A nanobody against a type VI secretion system protein

The surface covered by the binder lay mainly on beta strands, where charged side chains sat beside a small hydrophobic patch. The target was a type VI secretion system protein from Pseudomonadota, and the binder was a 126-residue nanobody. All structures and binding effects described here were predicted by computation, with no experimental measurement.

Target sequence: MAFPFFFRREAARRTAVKRVVAAMVCASLAACASLPARKETADLIVKIKVSEGANPDEHQRPAPVMVRLYELKSAGAFENADFFTLQSDSRKVLGDDAIATDEFVMRPGDTRDIHRRADSAGTSVGVLVGYRELGKSVWRAVHKLRPAPEDAWYRAFTPRTKIKLNVDVGQQTVTITELE

Starting nanobody: QVQLQESGGGLVQAGGSLRLSCAASGGTFSTLNMAWFRQAPGKAREFAAGIDASDGTTDYEDSVKGRFTISRDNAKNTMYLQMNSLKPEDTAVYYCAAYDDKSGWFSSSADRYDYWGKGTQVTVSS

Structure prediction before any mutation:
């Protein structure tokens, strides 16, 4: 008589413990799944290289050149504006499209390393180069940024995406190339 | 006018650690992009580590990555450089530098920096 009741009570205790442990594990997993999704924005890492032959004068001598870098909310106004409007007062034509702007004078052969955390509204990087021979130059370049990954709770545990851009300021042409 | 003063330099054996401090006065510390530059004897001044004002994003020169940690304390108007696993090649004068964050871009190029400390010597013996 005691053996049957003893065995059933012990089995019931082991089953109850397993159910409590399982419930605690499920609640822990549910708590992790309910963490707020992390908004993922990339680190923009830009290397600007001015070629040794950049911006030549009439004697083929390279010259210093103005380089202006933008993060853009939308590229349309930047791509459609004329050079002088952008150079003199880009705020008038770009307005809120210009999220972040920096400008430097760079000599032939110079490099500059610059970065920022991409804005969530940013879609593009724009570069304006003050070539002296505007009619013979490609003085503007735009690079469309990859879309941000979907927001997810596990983003808090992963490295932030890096977008590496080379800005090559050539003799009379500027280009933007994304590296791997 | 922003004024910067470094401290914490000295002599240390290879494999040792040092912590540099940069105290800032004048201006608004929380809007400064800040960096450590270093200059070894006979070499150009080079970027070592930087920290931006906007979100505290850090950047490191490749030779110090993983060994050096830059940080800032806005309440104390102080930037720090924790230097671990020091090598004889780390021997240099270390300069604190800053500029006002007006562009939203962070530069590691020395010519962008408006404010400079006088430097602190770090010597790593073999």
């Amino acid at each position: 008589m005691a053996f049957p009741f003893f065995f059933r009570r012990e089995a019931a205790r082991r089953t109850a413990v397993k159910r409590v442990v399982a419930a605690m594990v499920c609640a822990s997993l549910a708590a992790c799944a309910s963490l707020p999704a992390r908004k993922e924005t990339a680190d923009l890492i830009v290397k600007i290289k001015v070629s040794e032959g950049a911006n030549p004068d009439e004697h083929q001598r390279p010259a210093p050149v103005m380089v202006r870098l933008y993060e853009l909310k939308s590229a349309g106004a930047f791509e459609n504006a004329d050079f002088f409007t952008l150079q003199s007062d880009s705020r008038k034509v770009l307005g809120d499209d210009a999220i972040a702007t920096d400008e430097f004078v760079m000599r032939p052969g110079d490099t500059r390393d610059i970065h920022r955390r991409a804005d969530s509204a940013g879609t593009s990087v724009g570069v304006l180069v003050g070539y002296r021979e505007l009619g013979k130059s490609v003085w503007r370049a735009v690079h469309k940024l990859r879309p941000a990954p979907e927001d997810a709770w596990y983003r808090a545990f992963t490295p932030r995406t890096k977008i590496k851009l080379n800005v090559d300021v050539g003799q009379q042409t500027v280009t933007i190339t994304e590296l791997e | 006018q922003v004024q910067l003063q470094e401290s914490g330099g000295g002599l240390v054996q290879a494999g040792g650690s040092l912590r540099l401090s940069c105290a800032a006065s004048g201006g608004t510390f929380s809007t400064l992009n800040m960096a450590w530059f270093r200059q070894a004897p006979g070499k150009a001044r080079e970027f070592a580590a930087g920290i931006d004002a906007s979100d505290g994003t850090t950047d490191y020169e490749d030779s110090v990555k993983g060994r050096f940690t830059i940080s800032r304390d806005n309440a104390k108007n102080t930037m720090y450089l924790q230097m671990n696993s020091l090598k004889p090649e780390d021997t240099a004068v270390y300069y604190c530098a800053a500029y006002d964050d007006k562009s939203g871009w962070f530069s590691s190029s020395a010519d962008r920096y408006d404010y400079w400390g006088k430097g602190t010597q770090v010597t790593v013996s073999s």

Residues are numbered sequentially along each chain, without an antibody numbering scheme. The binder's CDR3 loop paired with a target strand through backbone hydrogen bonds, Phe106 to target His115 and Ser108 to target Asp113. Binder Trp105 lay among target residues including Leu44, Val46, Leu69 and Ile114, while CDR2 reached target His115 and Arg117. Each mutant was made from the running best, initially this design, and compared with it. All mutations were in the binder.

The first mutant combined Asp55 to Pro in CDR2 with Ser107 to Ile, Ser109 to Arg and Arg112 to Tyr in CDR3. It was strongly disfavored by the calculation and was discarded. Asp55 and Arg112 had formed salt bridges with target Arg117 and Asp102, respectively, which neither replacement could supply. No reliable binding geometry emerged, so their loss was only a plausible cause.

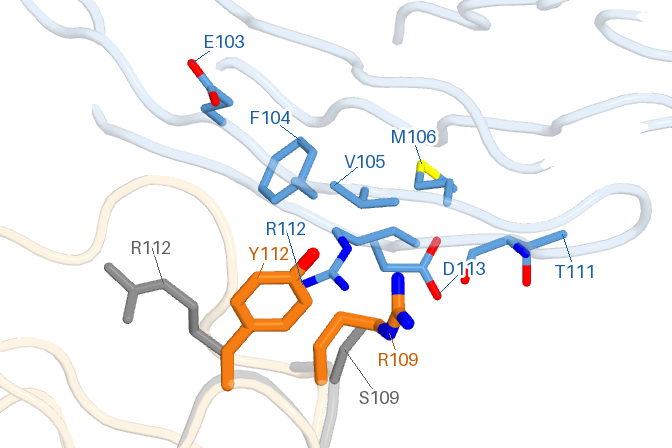
Ser109 to Arg and Arg112 to Tyr, overlaid on the earlier pose near target Phe104, Arg112 and Asp113, with old side chains gray, new ones orange and target residues blue. Each close-up shows one of several predicted models, with close polar atoms joined by dashes; only those that persist from model to model count as bonds in the text.

Ser103 to His and Gly104 to Glu, both in CDR3, were predicted to destabilize the complex greatly and were dropped. The original residues had made backbone hydrogen bonds to target Thr101 and Arg116, respectively. The mutant could not be placed with confidence, perhaps because larger side chains crowded this close approach.

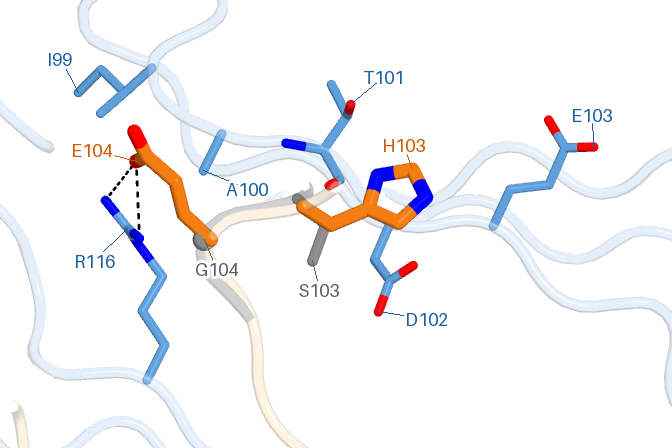
Ser103 to His and Gly104 to Glu near target Thr101, Asp102 and Arg116.

With Thr57 to Ser in CDR2 and Arg112 to Glu in CDR3, the nanobody was predicted to bind much worse, and the starting design was retained. Thr57 had hydrogen-bonded to target Arg117, while the glutamate replaced the positive partner of target Asp102 with a like charge. Repulsion was a reasonable suspect, although the mutant's position remained uncertain.

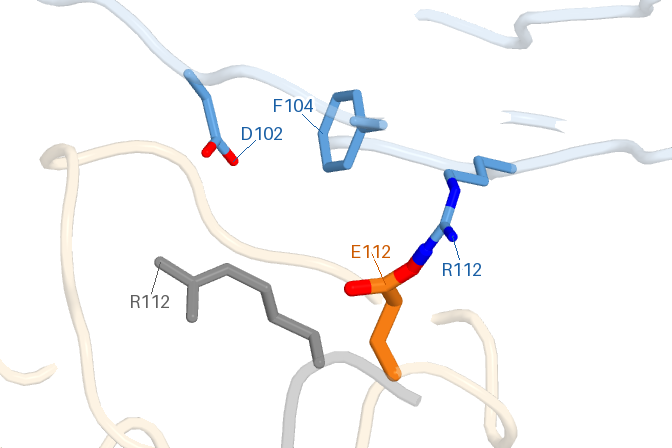
Arg112 to Glu near target Asp102, Phe104 and Arg112.

Ser103 to Thr together with Ser107 to Asp, in CDR3, was computed to be highly favorable and became the running best. Ser107 had only grazed the target, whereas Asp107 lay against target Ile114 and formed a salt bridge with target Arg112. That pairing may have outweighed its proximity to the negative target Asp102. Thr103 still touched Asp102 but lacked the backbone bond to target Thr101, and binder Trp105 lost contact with target Val46. This mutant alone could not apportion the credit.

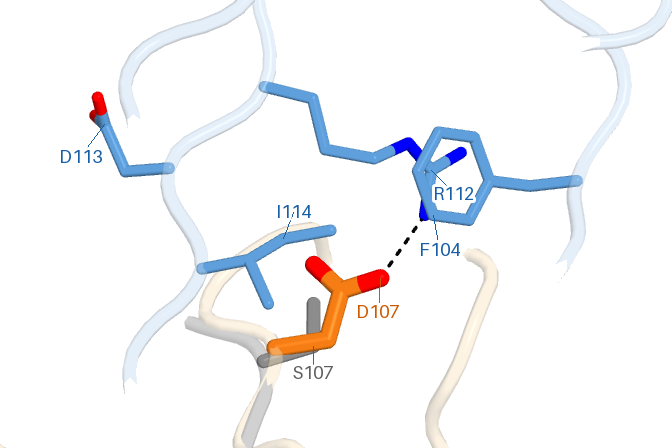
Ser107 to Asp near target Phe104, Arg112 and Ile114.

Gly104 to Asp, made alone, was heavily disfavored by the calculation and was not kept. The glycine backbone had bonded to target Arg116, and an acid might have seemed a suitable neighbor for arginine, yet no convincing complex resulted. The position probably needed glycine's small size or its unusual backbone freedom.

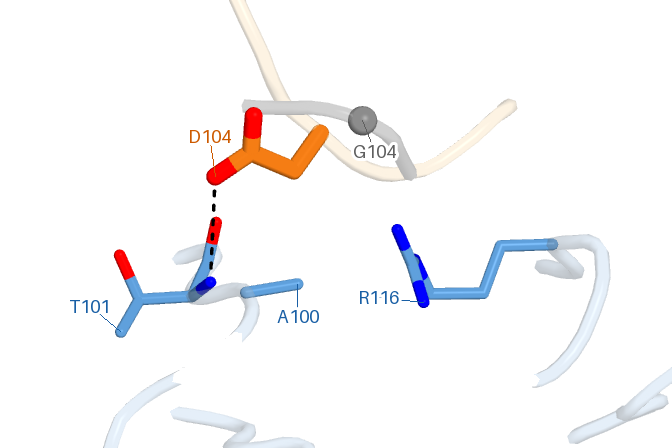
Gly104 to Asp near target Ala100, Thr101 and Arg116.

Ser54 to Arg in CDR2 was predicted to stabilize the complex and was carried forward. The serine had made no lasting contact. The arginine hydrogen-bonded to the backbone of target Arg117, against which binder Asp55 now also packed. The longer reach apparently compensated for bringing a positive charge near target Arg116.

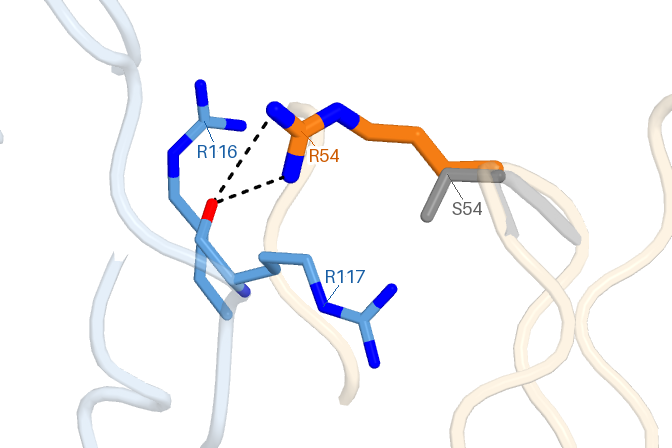
Ser54 to Arg beside target Arg116 and Arg117.

Asp59 to Gly in CDR2 and Asp107 to Tyr in CDR3 were together computed to be very unfavorable, leaving the running best unchanged. Asp59 had rested on target His115, and Asp107 had paired with target Arg112. Removing the first side chain or neutralizing the second could have explained the lack of a dependable pose.

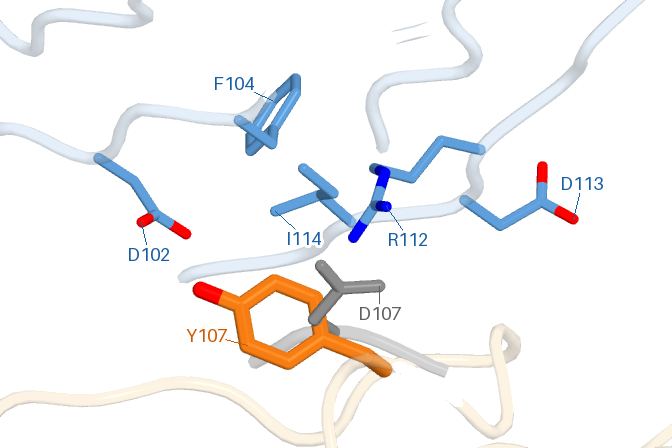
Asp107 to Tyr, overlaid on the earlier pose near target Asp102, Arg112 and Ile114.

Four CDR3 mutations, Phe106 to Tyr, Asp107 to Ser, Ser109 to Asp and Arg112 to Glu, gave a mutant predicted to bind far worse, which was set aside. Its placement was unresolved. It had given up the side chains that bridged to target Arg112 and Asp102, and had altered the ring lying on target His115, so several causes were possible.

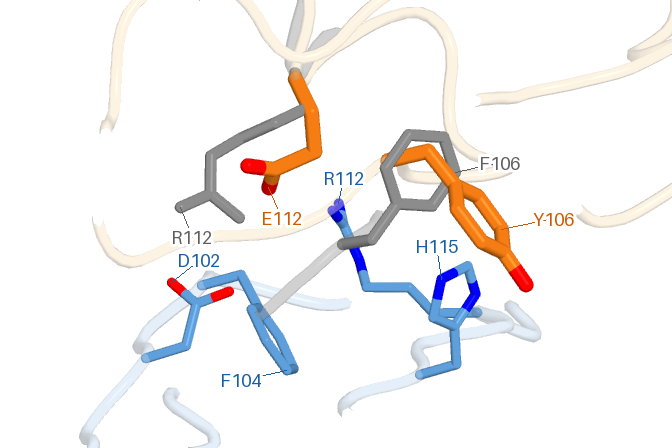
Phe106 to Tyr and Arg112 to Glu, overlaid on the earlier pose near target Asp102, Arg112 and His115.

Thr103 to Ile, Phe106 to Gln, Asp107 to Gly and Asp111 to Arg, also in CDR3, were predicted to destabilize the complex severely and were not adopted. Both aspartates had been paired with target Arg112, and a positive charge now replaced one of them. This mismatch, or losing the ring against target His115, may have been why no clear binding mode was found.

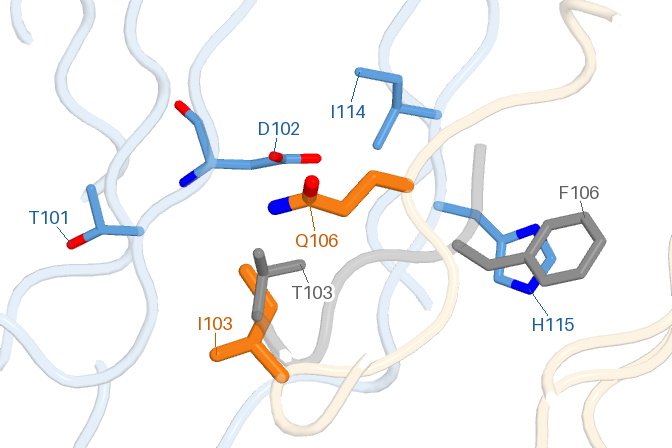
Phe106 to Gln and Thr103 to Ile, overlaid on the earlier pose near target Thr101, Asp102 and His115.

Thr31 to Arg in CDR1 left predicted binding essentially unchanged, and threonine stayed. Neither residue made a persistent contact with the target, consistent with a position outside the interface.

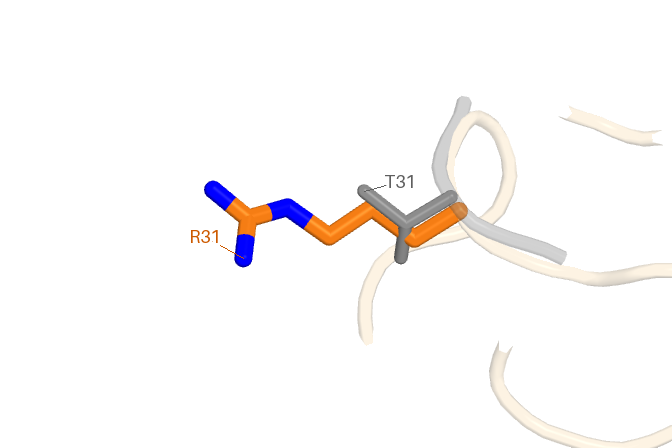
Thr31 to Arg, with no target residue close enough to be drawn.

Thr57 to Ile in CDR2, with Asp100 to Arg, Ala110 to Glu and Tyr113 to Phe in CDR3, was favored by the calculation, and all four entered the running best. Ile57 gave up the hydrogen bond to target Arg117 but packed against target Asp43, His115, Arg116 and Arg117, presumably using their nonpolar portions. Binder Asp52 gained contact with target His115, and binder Ser109 a hydrogen bond to target Arg112, with which Asp107 lost its packing but kept its salt bridge. The other three mutated positions made no steady contact before or after, although indirect effects could not be excluded.

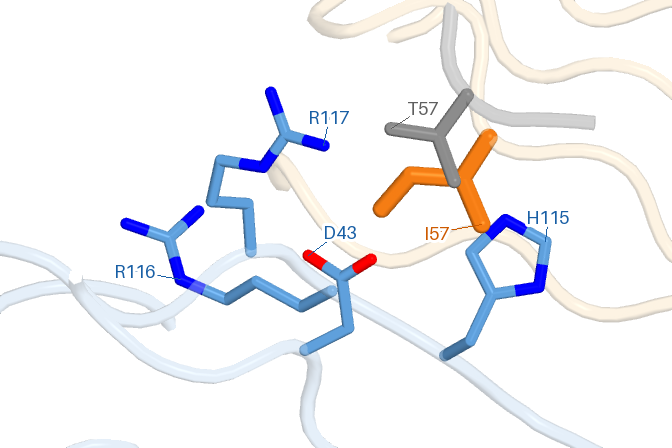
Thr57 to Ile among target Asp43, His115, Arg116 and Arg117.

Ser108 to Arg in CDR3 was computed to be roughly neutral and was not retained. The backbone pairing with target Asp113 survived, while packing on that residue replaced the serine's additional hydrogen bond. Binder Ile57 lost contact with target Arg116. Position 108 seemed to contribute chiefly through its backbone.

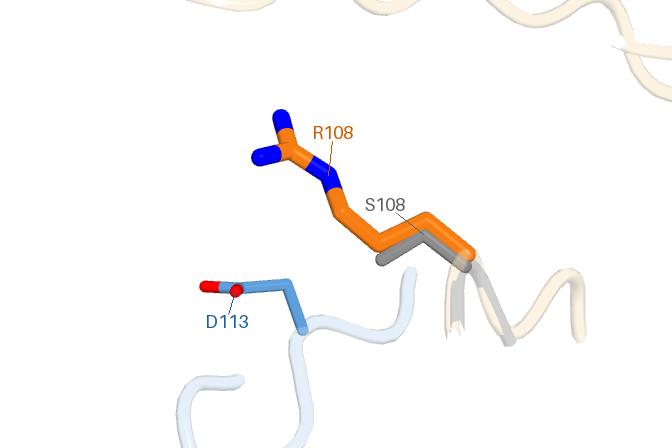
Ser108 to Arg beside target Asp113.

Arg54 to Asn in CDR2, combined with Gly104 to Gln, Ser109 to Arg and Arg112 to Lys in CDR3, was computed to be deeply unfavorable and was abandoned. The original residues had contacted target Arg117, Arg116, Arg112 and Asp102, respectively, but the mutant yielded no trustworthy pose. Replacing the glycine, or putting arginine beside target Arg112, could have been responsible.

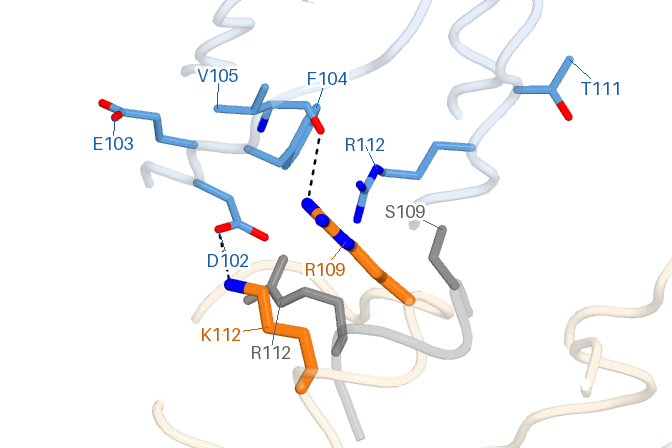
Ser109 to Arg and Arg112 to Lys near target Asp102, Phe104 and Arg112.

Gly104 to Trp and Ser108 to Lys, in CDR3, were predicted to bind much worse in combination and were rejected. Both positions kept their backbone bonds to the target, and Lys108 even added a salt bridge with target Asp113, though binder Asp52 and Ile57 lost contact with target His115 and Arg116, respectively. These contacts did not readily explain so large a decline. Since position 108 had tolerated arginine, suspicion fell on the replacement of glycine.

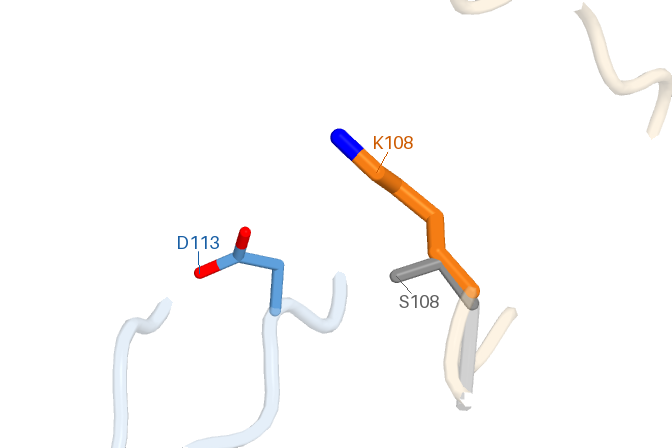
Ser108 to Lys beside target Asp113.

Reverting Thr103 to Ser in CDR3 made little difference to predicted binding, so threonine remained. Serine kept the packing on target Asp102 and added a hydrogen bond, while binder Asp107 no longer lay close to that acid. The result suggested that Asp107 had supplied most of the earlier gain from mutating positions 103 and 107 together.

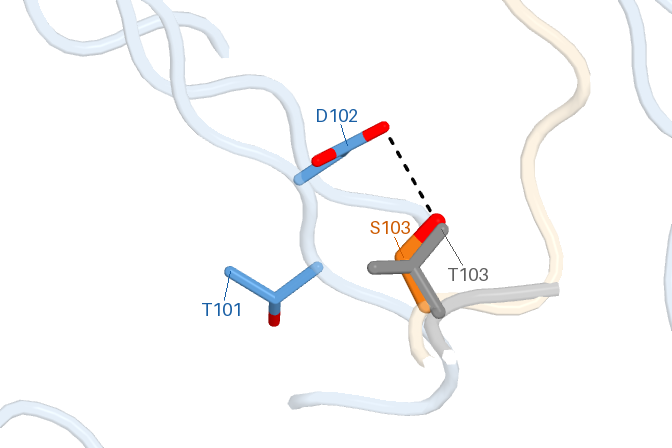
Thr103 to Ser near target Thr101 and Asp102.

Asp55 to Trp in CDR2, with Trp105 to Asn, Ser109 to Gln and Asp111 to Tyr in CDR3, was strongly disfavored by the calculation and went no further. Asn105 hydrogen-bonded to target Asp102 and Arg116 but lacked the tryptophan's packing on target Leu44, Leu69 and Ile114. Tyr111 exchanged the salt bridge to target Arg112 for a hydrogen bond and packing, and binder Arg54 lost its bond to target Arg117. New CDR2 contacts with target Ile45 did not compensate. Uncovering the hydrophobic patch was a likely cause, though it was not tested alone.

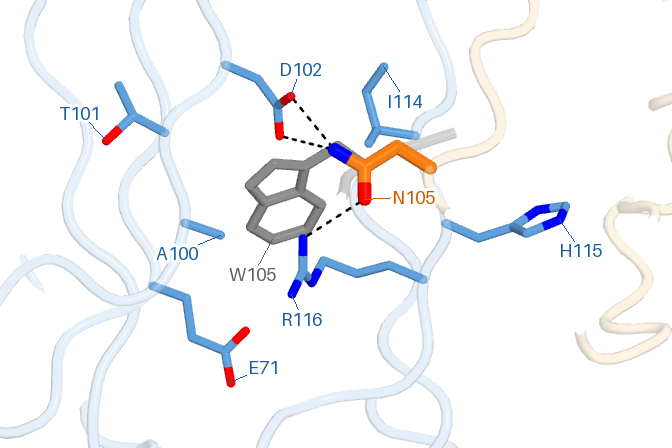
Trp105 to Asn near target Glu71, Asp102, Ile114 and Arg116.

The best design overall carried Arg54, Ile57, Arg100, Thr103, Asp107, Glu110 and Phe113. It had a confidently modelled interface and was predicted to bind far better than the starting nanobody.

Final nanobody: QVQLQESGGGLVQAGGSLRLSCAASGGTFSTLNMAWFRQAPGKAREFAAGIDARDGITDYEDSVKGRFTISRDNAKNTMYLQMNSLKPEDTAVYYCAAYRDKTGWFDSSEDRFDYWGKGTQVTVSS

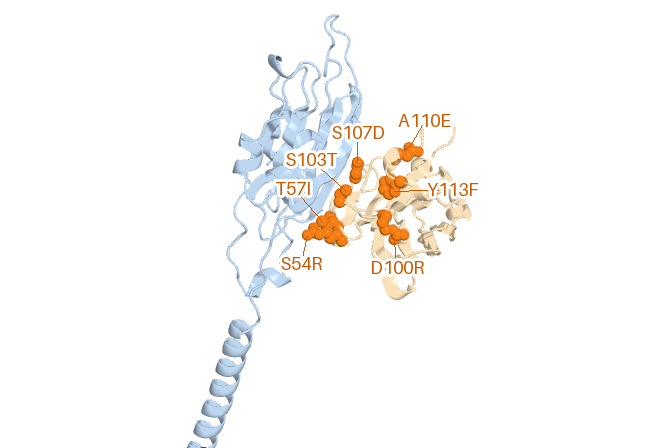
The final complex, with the target pale blue, the binder pale orange and side chains that differ from the start shown as orange spheres.

The predictions favored a binder whose CDR3 backbone paired with target Asp113 and His115 through positions 108 and 106, with a large aromatic side chain at 105 covering target Leu44, Leu69 and Ile114, and glycine at 104. The favored charge pattern placed binder acids at 107 and 111 against target Arg112, and binder Arg112 against target Asp102. In CDR2, the calculation preferred a long hydrogen-bond donor at 54 and, less certainly, a branched hydrophobic residue at 57. Position 103 accepted serine or threonine, while 31 and 108 accepted arginine without predicted gain. The clearest change to avoid was replacing Gly104. Mutants that replaced Trp105 or Phe106, disturbed the CDR3 salt bridges or put arginine at 109 were also disfavored, although each carried other mutations as well.